The target is the urease accessory protein UreE from Verminephrobacter eiseniae.

Target sequence: MLTVSRLIPRGQGLAPVLRQRASTVELDWELRQKSRLSATDSAGRALGIFLPRGTRLRGGDMLVAEDGSLVRVLATPQPVLLISACPKHGSPFDLTRAAYHLGNRHVPIELQPDHLKIEPDPVLADMLRALHLIVQADNLPFEPEGGAYAAGQGGGHGPHGQHTHPHH

Starting minibinder sequence: MTVKEYLALKAKGVAKYLEIEENKKEPDEKVIKELDDNFKYLTLLEIDSDKIDLEDKEDYELFERVKKIFAGFN

However believable they seem, the structures and binding effects described here are all computed predictions, not measurements.

Round 1. Could A to E at position 8 give the binder a tighter hold on the target?

Prediction: Yes, a tighter hold. In the binder's first helix, A8 only grazes target A15 and V17, whereas the longer glutamate rests against A15. That small difference does not clearly explain the gain. This variant becomes the reference, the best design so far, on which each new round builds and against which it is judged.

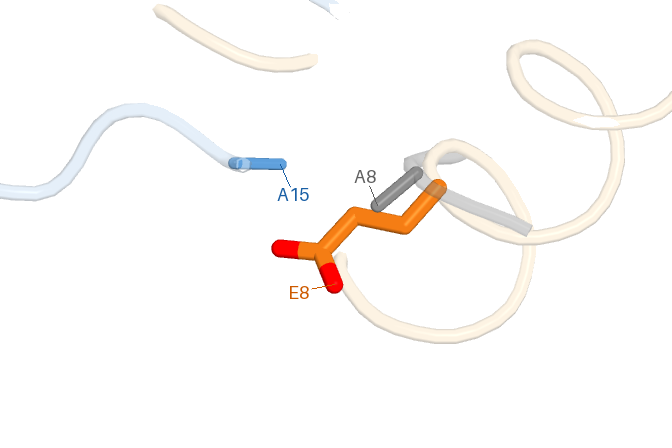
A to E at position 8 near target A15, with the old side chain gray, the new one orange and the target blue. Throughout, dashed lines are the polar contacts of just the one model drawn; some don't hold up in repeat predictions, and the text doesn't count them.

Round 2. Claim: a variant with E to H at position 46 and I to R at position 69 binds about as well as the reference. True or false?

Prediction: True, about equally. In the second helix, E46 meets only target L18, while histidine also reaches L14 and A15. Position 69, in the third helix, has no lasting target contact with either side chain. Neither substitution is kept.

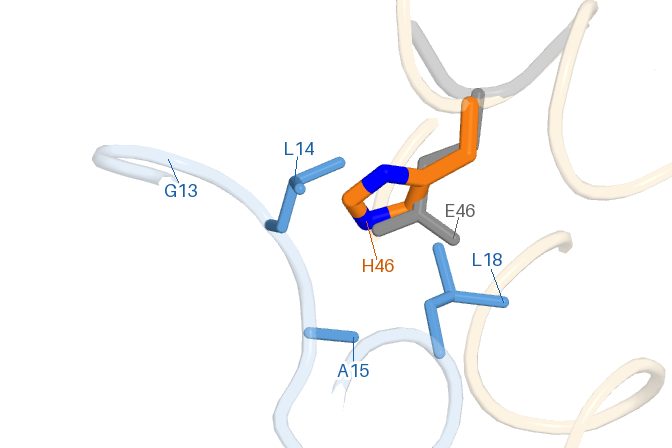
E to H at position 46, with target G13, L14, A15 and L18.

Round 3. Is binding diminished by K to N at position 40 together with L to T at position 44?

Prediction: Yes, diminished. Both second-helix residues lie against target G68, and K40 forms a salt bridge with target D67, despite the like charge of target R45 nearby. The shorter replacements keep no stable contact and the binder sits differently, perhaps because this anchorage is gone.

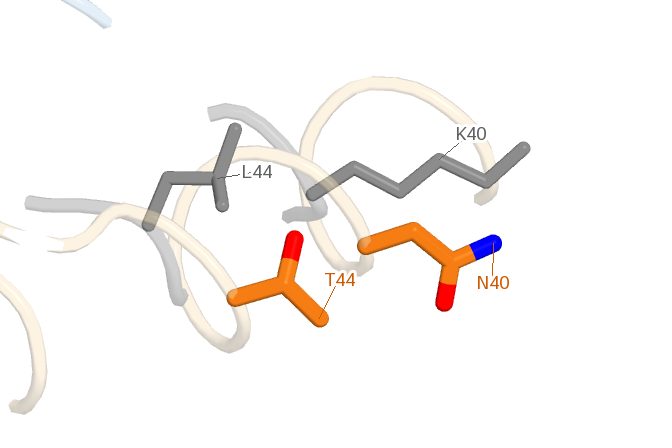
K to N at position 40 and L to T at position 44, with the reference overlaid on the variant's pose.

Round 4. What happens to binding when the binder carries E to I at position 8 and K to S at position 40?

Prediction: Binding probably deteriorates. The binder shifts, and position 8 leaves target A15 to brush target R6. Serine, short and uncharged, cannot replace the lysine's bridge to target D67, though either substitution could contribute to the loss.

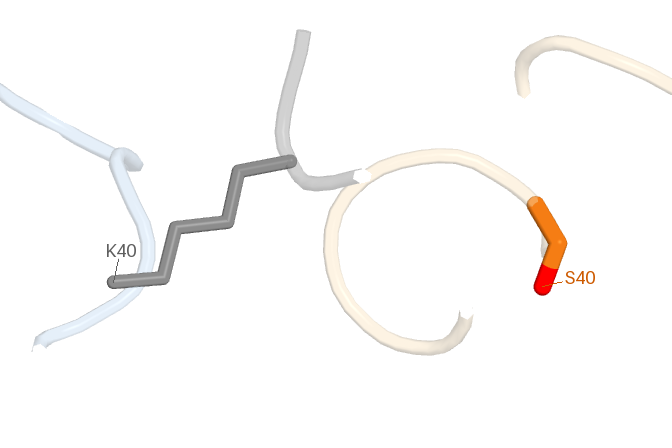
K to S at position 40, with the reference overlaid on the variant's pose.

Round 5. Where does E to Q at position 22 plus F to E at position 39 belong: stronger binder, weaker binder, or no change?

Prediction: A much weaker binder. In the reference, first-helix E22 pairs with target R21, and second-helix F39 covers target V17, L18 and R21. These contacts vanish as the binder takes another pose. Putting a charge on a largely nonpolar patch while removing a salt bridge is a likely cause.

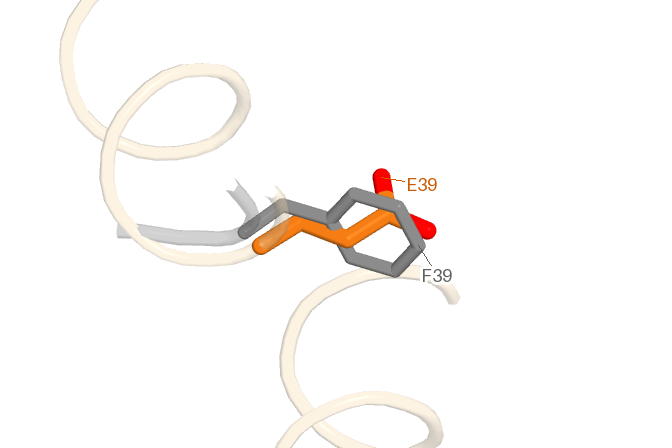
F to E at position 39, with the reference overlaid on the variant's pose.

Round 6. Should Y to R at position 17 combined with E to H at position 46 be avoided?

Prediction: No, it boosts binding, and both substitutions enter the reference. H46 again extends its contact from target L18 to L14 and A15, a nonpolar surface. Position 17, in the first helix, has no persistent target contact before or after. The same histidine brings no net gain in round 2, so the credit belongs to the pair.

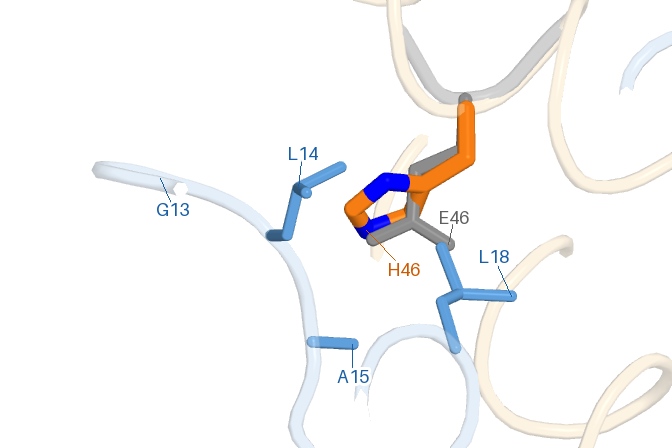
E to H at position 46, beside target G13, L14, A15 and L18.

Round 7. Could A to W at position 11 tighten the binder's hold?

Prediction: No, a far looser hold. The small A11, in the first helix, lightly touches target V17 and L18. With tryptophan, the binder cannot be placed reliably on the target, which suggests there is no room for so large a ring.

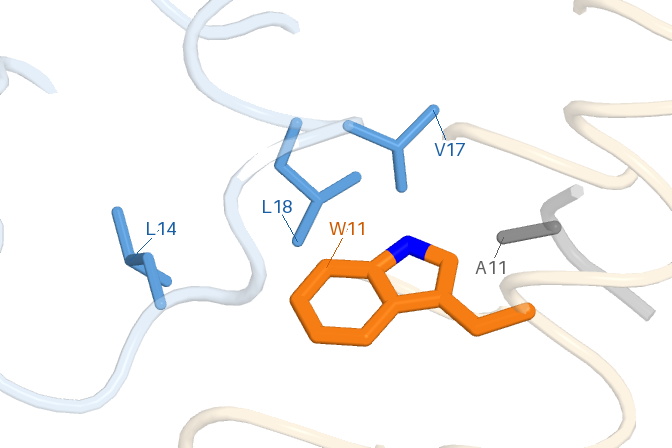
A to W at position 11, with target L14, V17 and L18.

Round 8. Claim: with E to A at position 8 and E to Q at position 29, the variant and the reference bind about equally. True or false?

Prediction: True, about equally. Position 8 goes from resting on target A15 to skimming A15 and V17, while binder K4 gains packing against target G13. Position 29, in the second helix, does not steadily engage the target in either form. The reference keeps both glutamates.

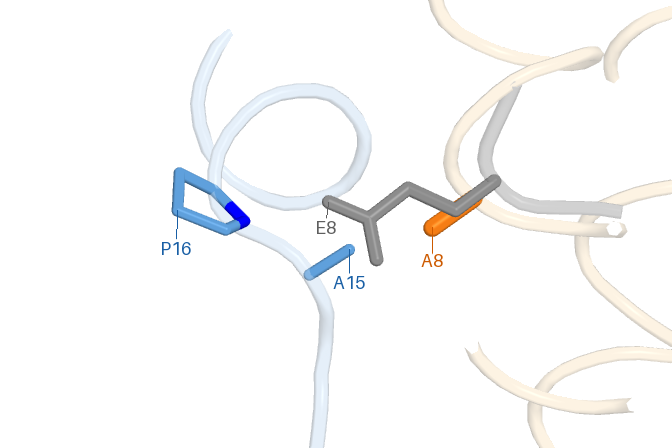
E to A at position 8, with target A15 and P16.

Round 9. Is binding diminished in the variant with K to M at position 12 and H to D at position 46?

Prediction: No, it is undiminished. In the first helix, methionine leans on target V17 as lysine does, so that contact seems not to need a charge. Aspartate retains target L18 but gives up L14 and A15, while binder L44 picks up target D67. With binding about level, the reference stands.

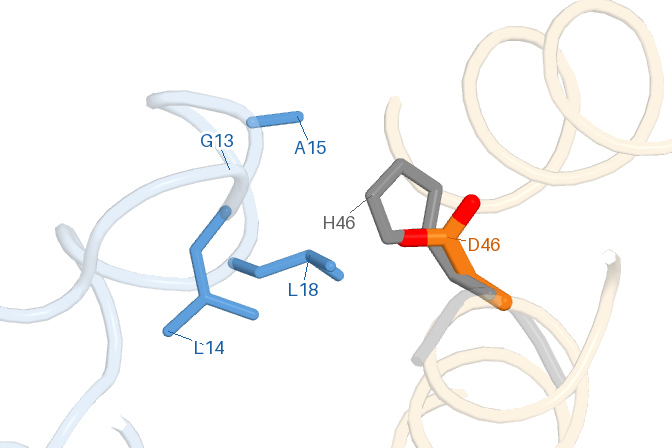
H to D at position 46, with target G13, L14, A15 and L18.

Round 10. What happens to binding with E to L at position 8 and H to D at position 46?

Prediction: Binding probably deteriorates. Leucine keeps target A15 and adds target L18. Aspartate again loses target L14 and A15, and binder L44 again gains target D67. Comparison with round 9 casts suspicion on the leucine or the combination, but the contacts offer no clear reason.

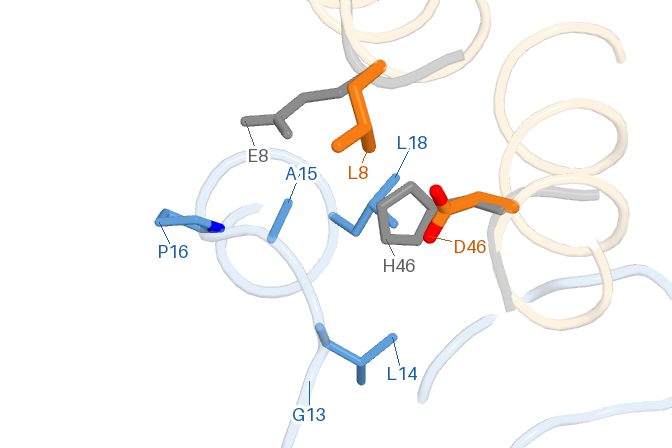
H to D at position 46 and E to L at position 8, with target G13, L14, A15, P16 and L18.

Round 11. Which bin fits E to I at position 8 plus I to E at position 47: stronger binder, weaker binder, or no change?

Prediction: A much weaker binder. In the second helix, I47 nestles among target I8, L14 and V64, a hydrophobic cluster that presumably tolerates a charge poorly. The binder moves, and neither new residue holds a contact, so position 8 also loses target A15. The two effects cannot be separated.

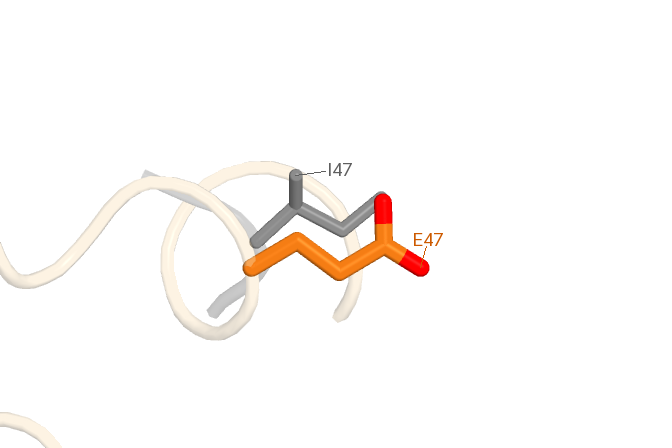
I to E at position 47, with the reference overlaid on the variant's pose.

Round 12. Should E to A at position 8 with N to D at position 38 be avoided?

Prediction: Not necessarily; it's neutral. Alanine trades packing on target A15 for a faint touch on A15 and V17. Position 38, in the second helix, has no regular target partner either way. The pair is not carried forward.

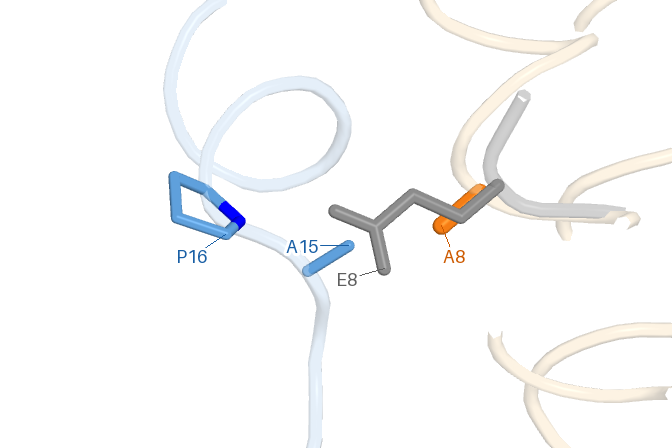
E to A at position 8, near target A15 and P16.

Round 13. Could E to F at position 8 and D to Y at position 48 give a tighter hold?

Prediction: No, a far looser hold. In the reference, E8 rests on target A15 and second-helix D48 forms a salt bridge with target R6. Two bulky aromatics replace these acids, removing that charge pairing and possibly crowding the interface. No trustworthy pose emerges to show their contacts.

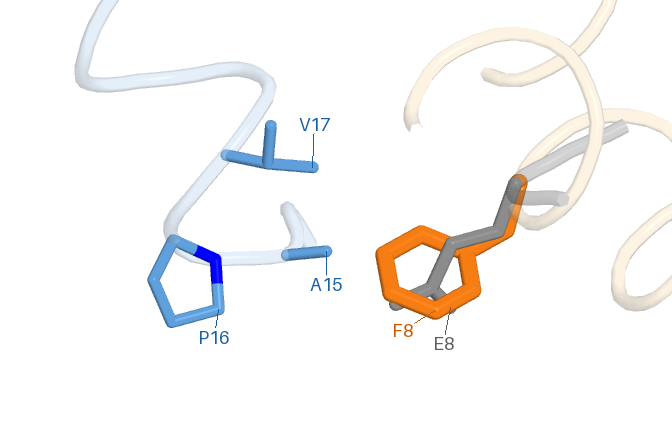
E to F at position 8, with target A15, P16 and V17.

Round 14. Claim: A to N at position 15 with D to Y at position 48 leaves binding about equal to the reference's. True or false?

Prediction: False; the variant binds worse. Binder A15, in the first helix, hardly reaches target V17 and R21, while asparagine presses on both and hydrogen-bonds to R21. Binder E19 gains a hydrogen bond to target Q20. Tyrosine lies against target R6 and hydrogen-bonds to it, but these additions may not repay the lost salt bridge.

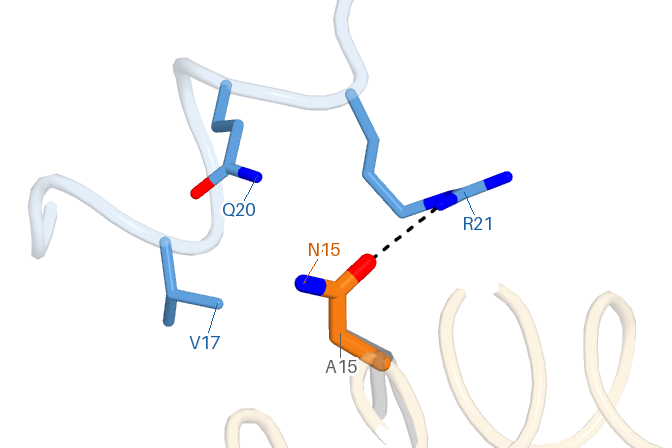
A to N at position 15, with target V17, Q20 and R21.

Round 15. Is binding diminished by E to A at position 8 alone?

Prediction: No, it is undiminished, staying about level although packing on target A15 fades to light contact with A15 and V17. The reference keeps E8, but its advantage from round 1 is not evident in this background.

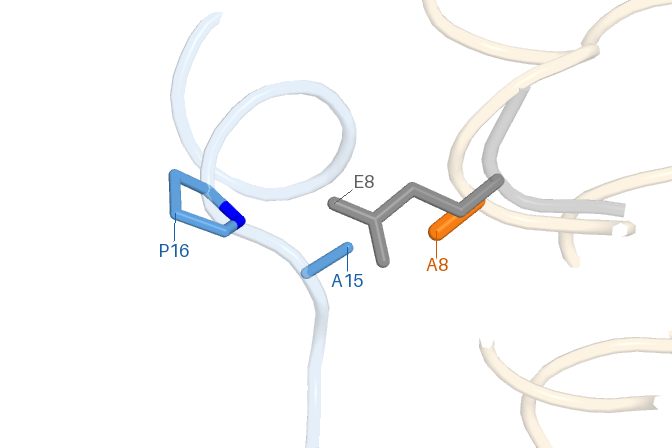
E to A at position 8, beside target A15 and P16.

Round 16. What happens to binding when the binder carries E to A at position 8 and I to R at position 69?

Prediction: Binding probably improves slightly, and this variant becomes the reference. Alanine again only skims target A15 and V17, and neither residue at position 69 steadily meets the target. Since the alanine alone is neutral, the arginine may supply the edge, though no contact explains it and round 2 shows no such gain.

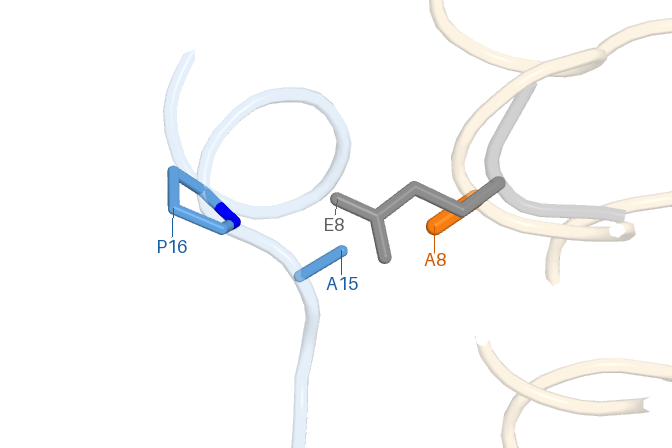
E to A at position 8, shown with target A15 and P16.

Round 17. Does K to V at position 12 plus K to T at position 40 count as a stronger binder, a weaker binder, or no change?

Prediction: A weaker binder. Valine preserves the contact with target V17. Threonine sits against target G68 and S69 but loses the bridge to D67, a plausible cause of the drop, even though binder D36 gains a salt bridge with target R21.

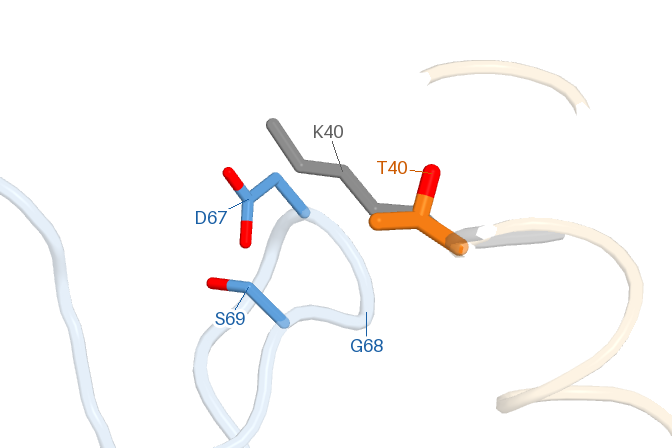
K to T at position 40, with target D67, G68 and S69.

Round 18. Should A to L at position 11 with H to F at position 46 be avoided?

Prediction: Yes, binding drops sharply. Leucine bears on target L18, which alanine only grazes, and position 46 moves from target L14, A15 and L18 to I8, G13 and L14. Binder K4 loses its hydrogen bond to target G13. Binder K12 and F39 leave target V17, gaining A15 and L70 respectively, and binder T43 hydrogen-bonds to the backbone of target G68. The added bulk appears to disturb the fit widely.

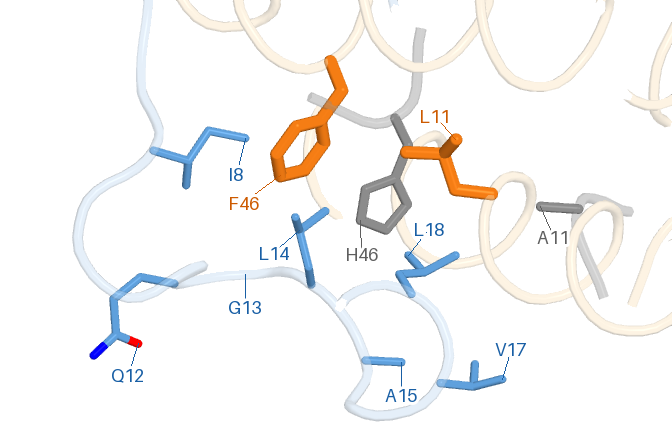
H to F at position 46 and A to L at position 11, with target I8, G13, L14, A15, V17 and L18.

Round 19. Could K to H at position 4 and L to W at position 18 give the binder a tighter hold?

Prediction: No, the hold stays similar. Both first-helix positions keep their roles: histidine hydrogen-bonds to the backbone of target G13, and tryptophan lies against target R21. Binder H46 adds hydrogen bonds to the target backbone at G13 and A15, while binder K12 loses target V17. Neither substitution is kept.

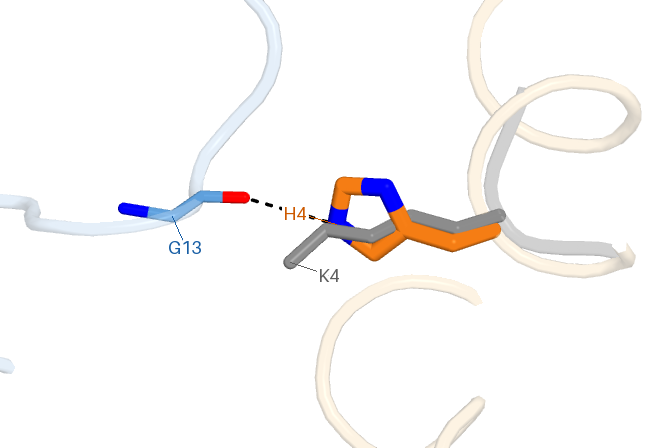
K to H at position 4, with target G13.

Which design is best overall?

It is the reference from round 16, predicted to bind far better than the start, with a confidently modelled interface. It carries Y to R at position 17, E to H at position 46 and I to R at position 69, with position 8 back to alanine.

Final sequence: MTVKEYLALKAKGVAKRLEIEENKKEPDEKVIKELDDNFKYLTLLHIDSDKIDLEDKEDYELFERVKKRFAGFN

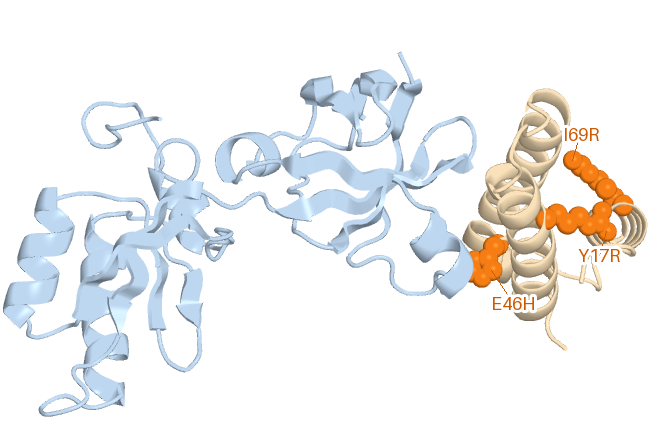
The final complex, with the target pale blue, the binder pale orange and side chains that differ from the start as orange spheres.

What does this target want from a binder?

The predictions favor a largely nonpolar face on the second helix: F39 against target V17 and L18, I47 against target I8, L14 and V64, and T43 and L44 between them. Around it, they favor complementary charges, with K40 facing target D67, D48 facing target R6 and E22 facing target R21. Most of this evidence comes from paired substitutions, and T43 is never varied.

H46 fits against target L14, A15 and L18 but is not indispensable. Binder positions 4, 12 and 18 accept some alternatives that keep the same hydrogen bond or packing. The predictions favor a small residue at position 11 and alanine or glutamate at position 8. They argue against large hydrophobic side chains at those two sites, acids at positions 39 and 47, and giving up the salt bridges.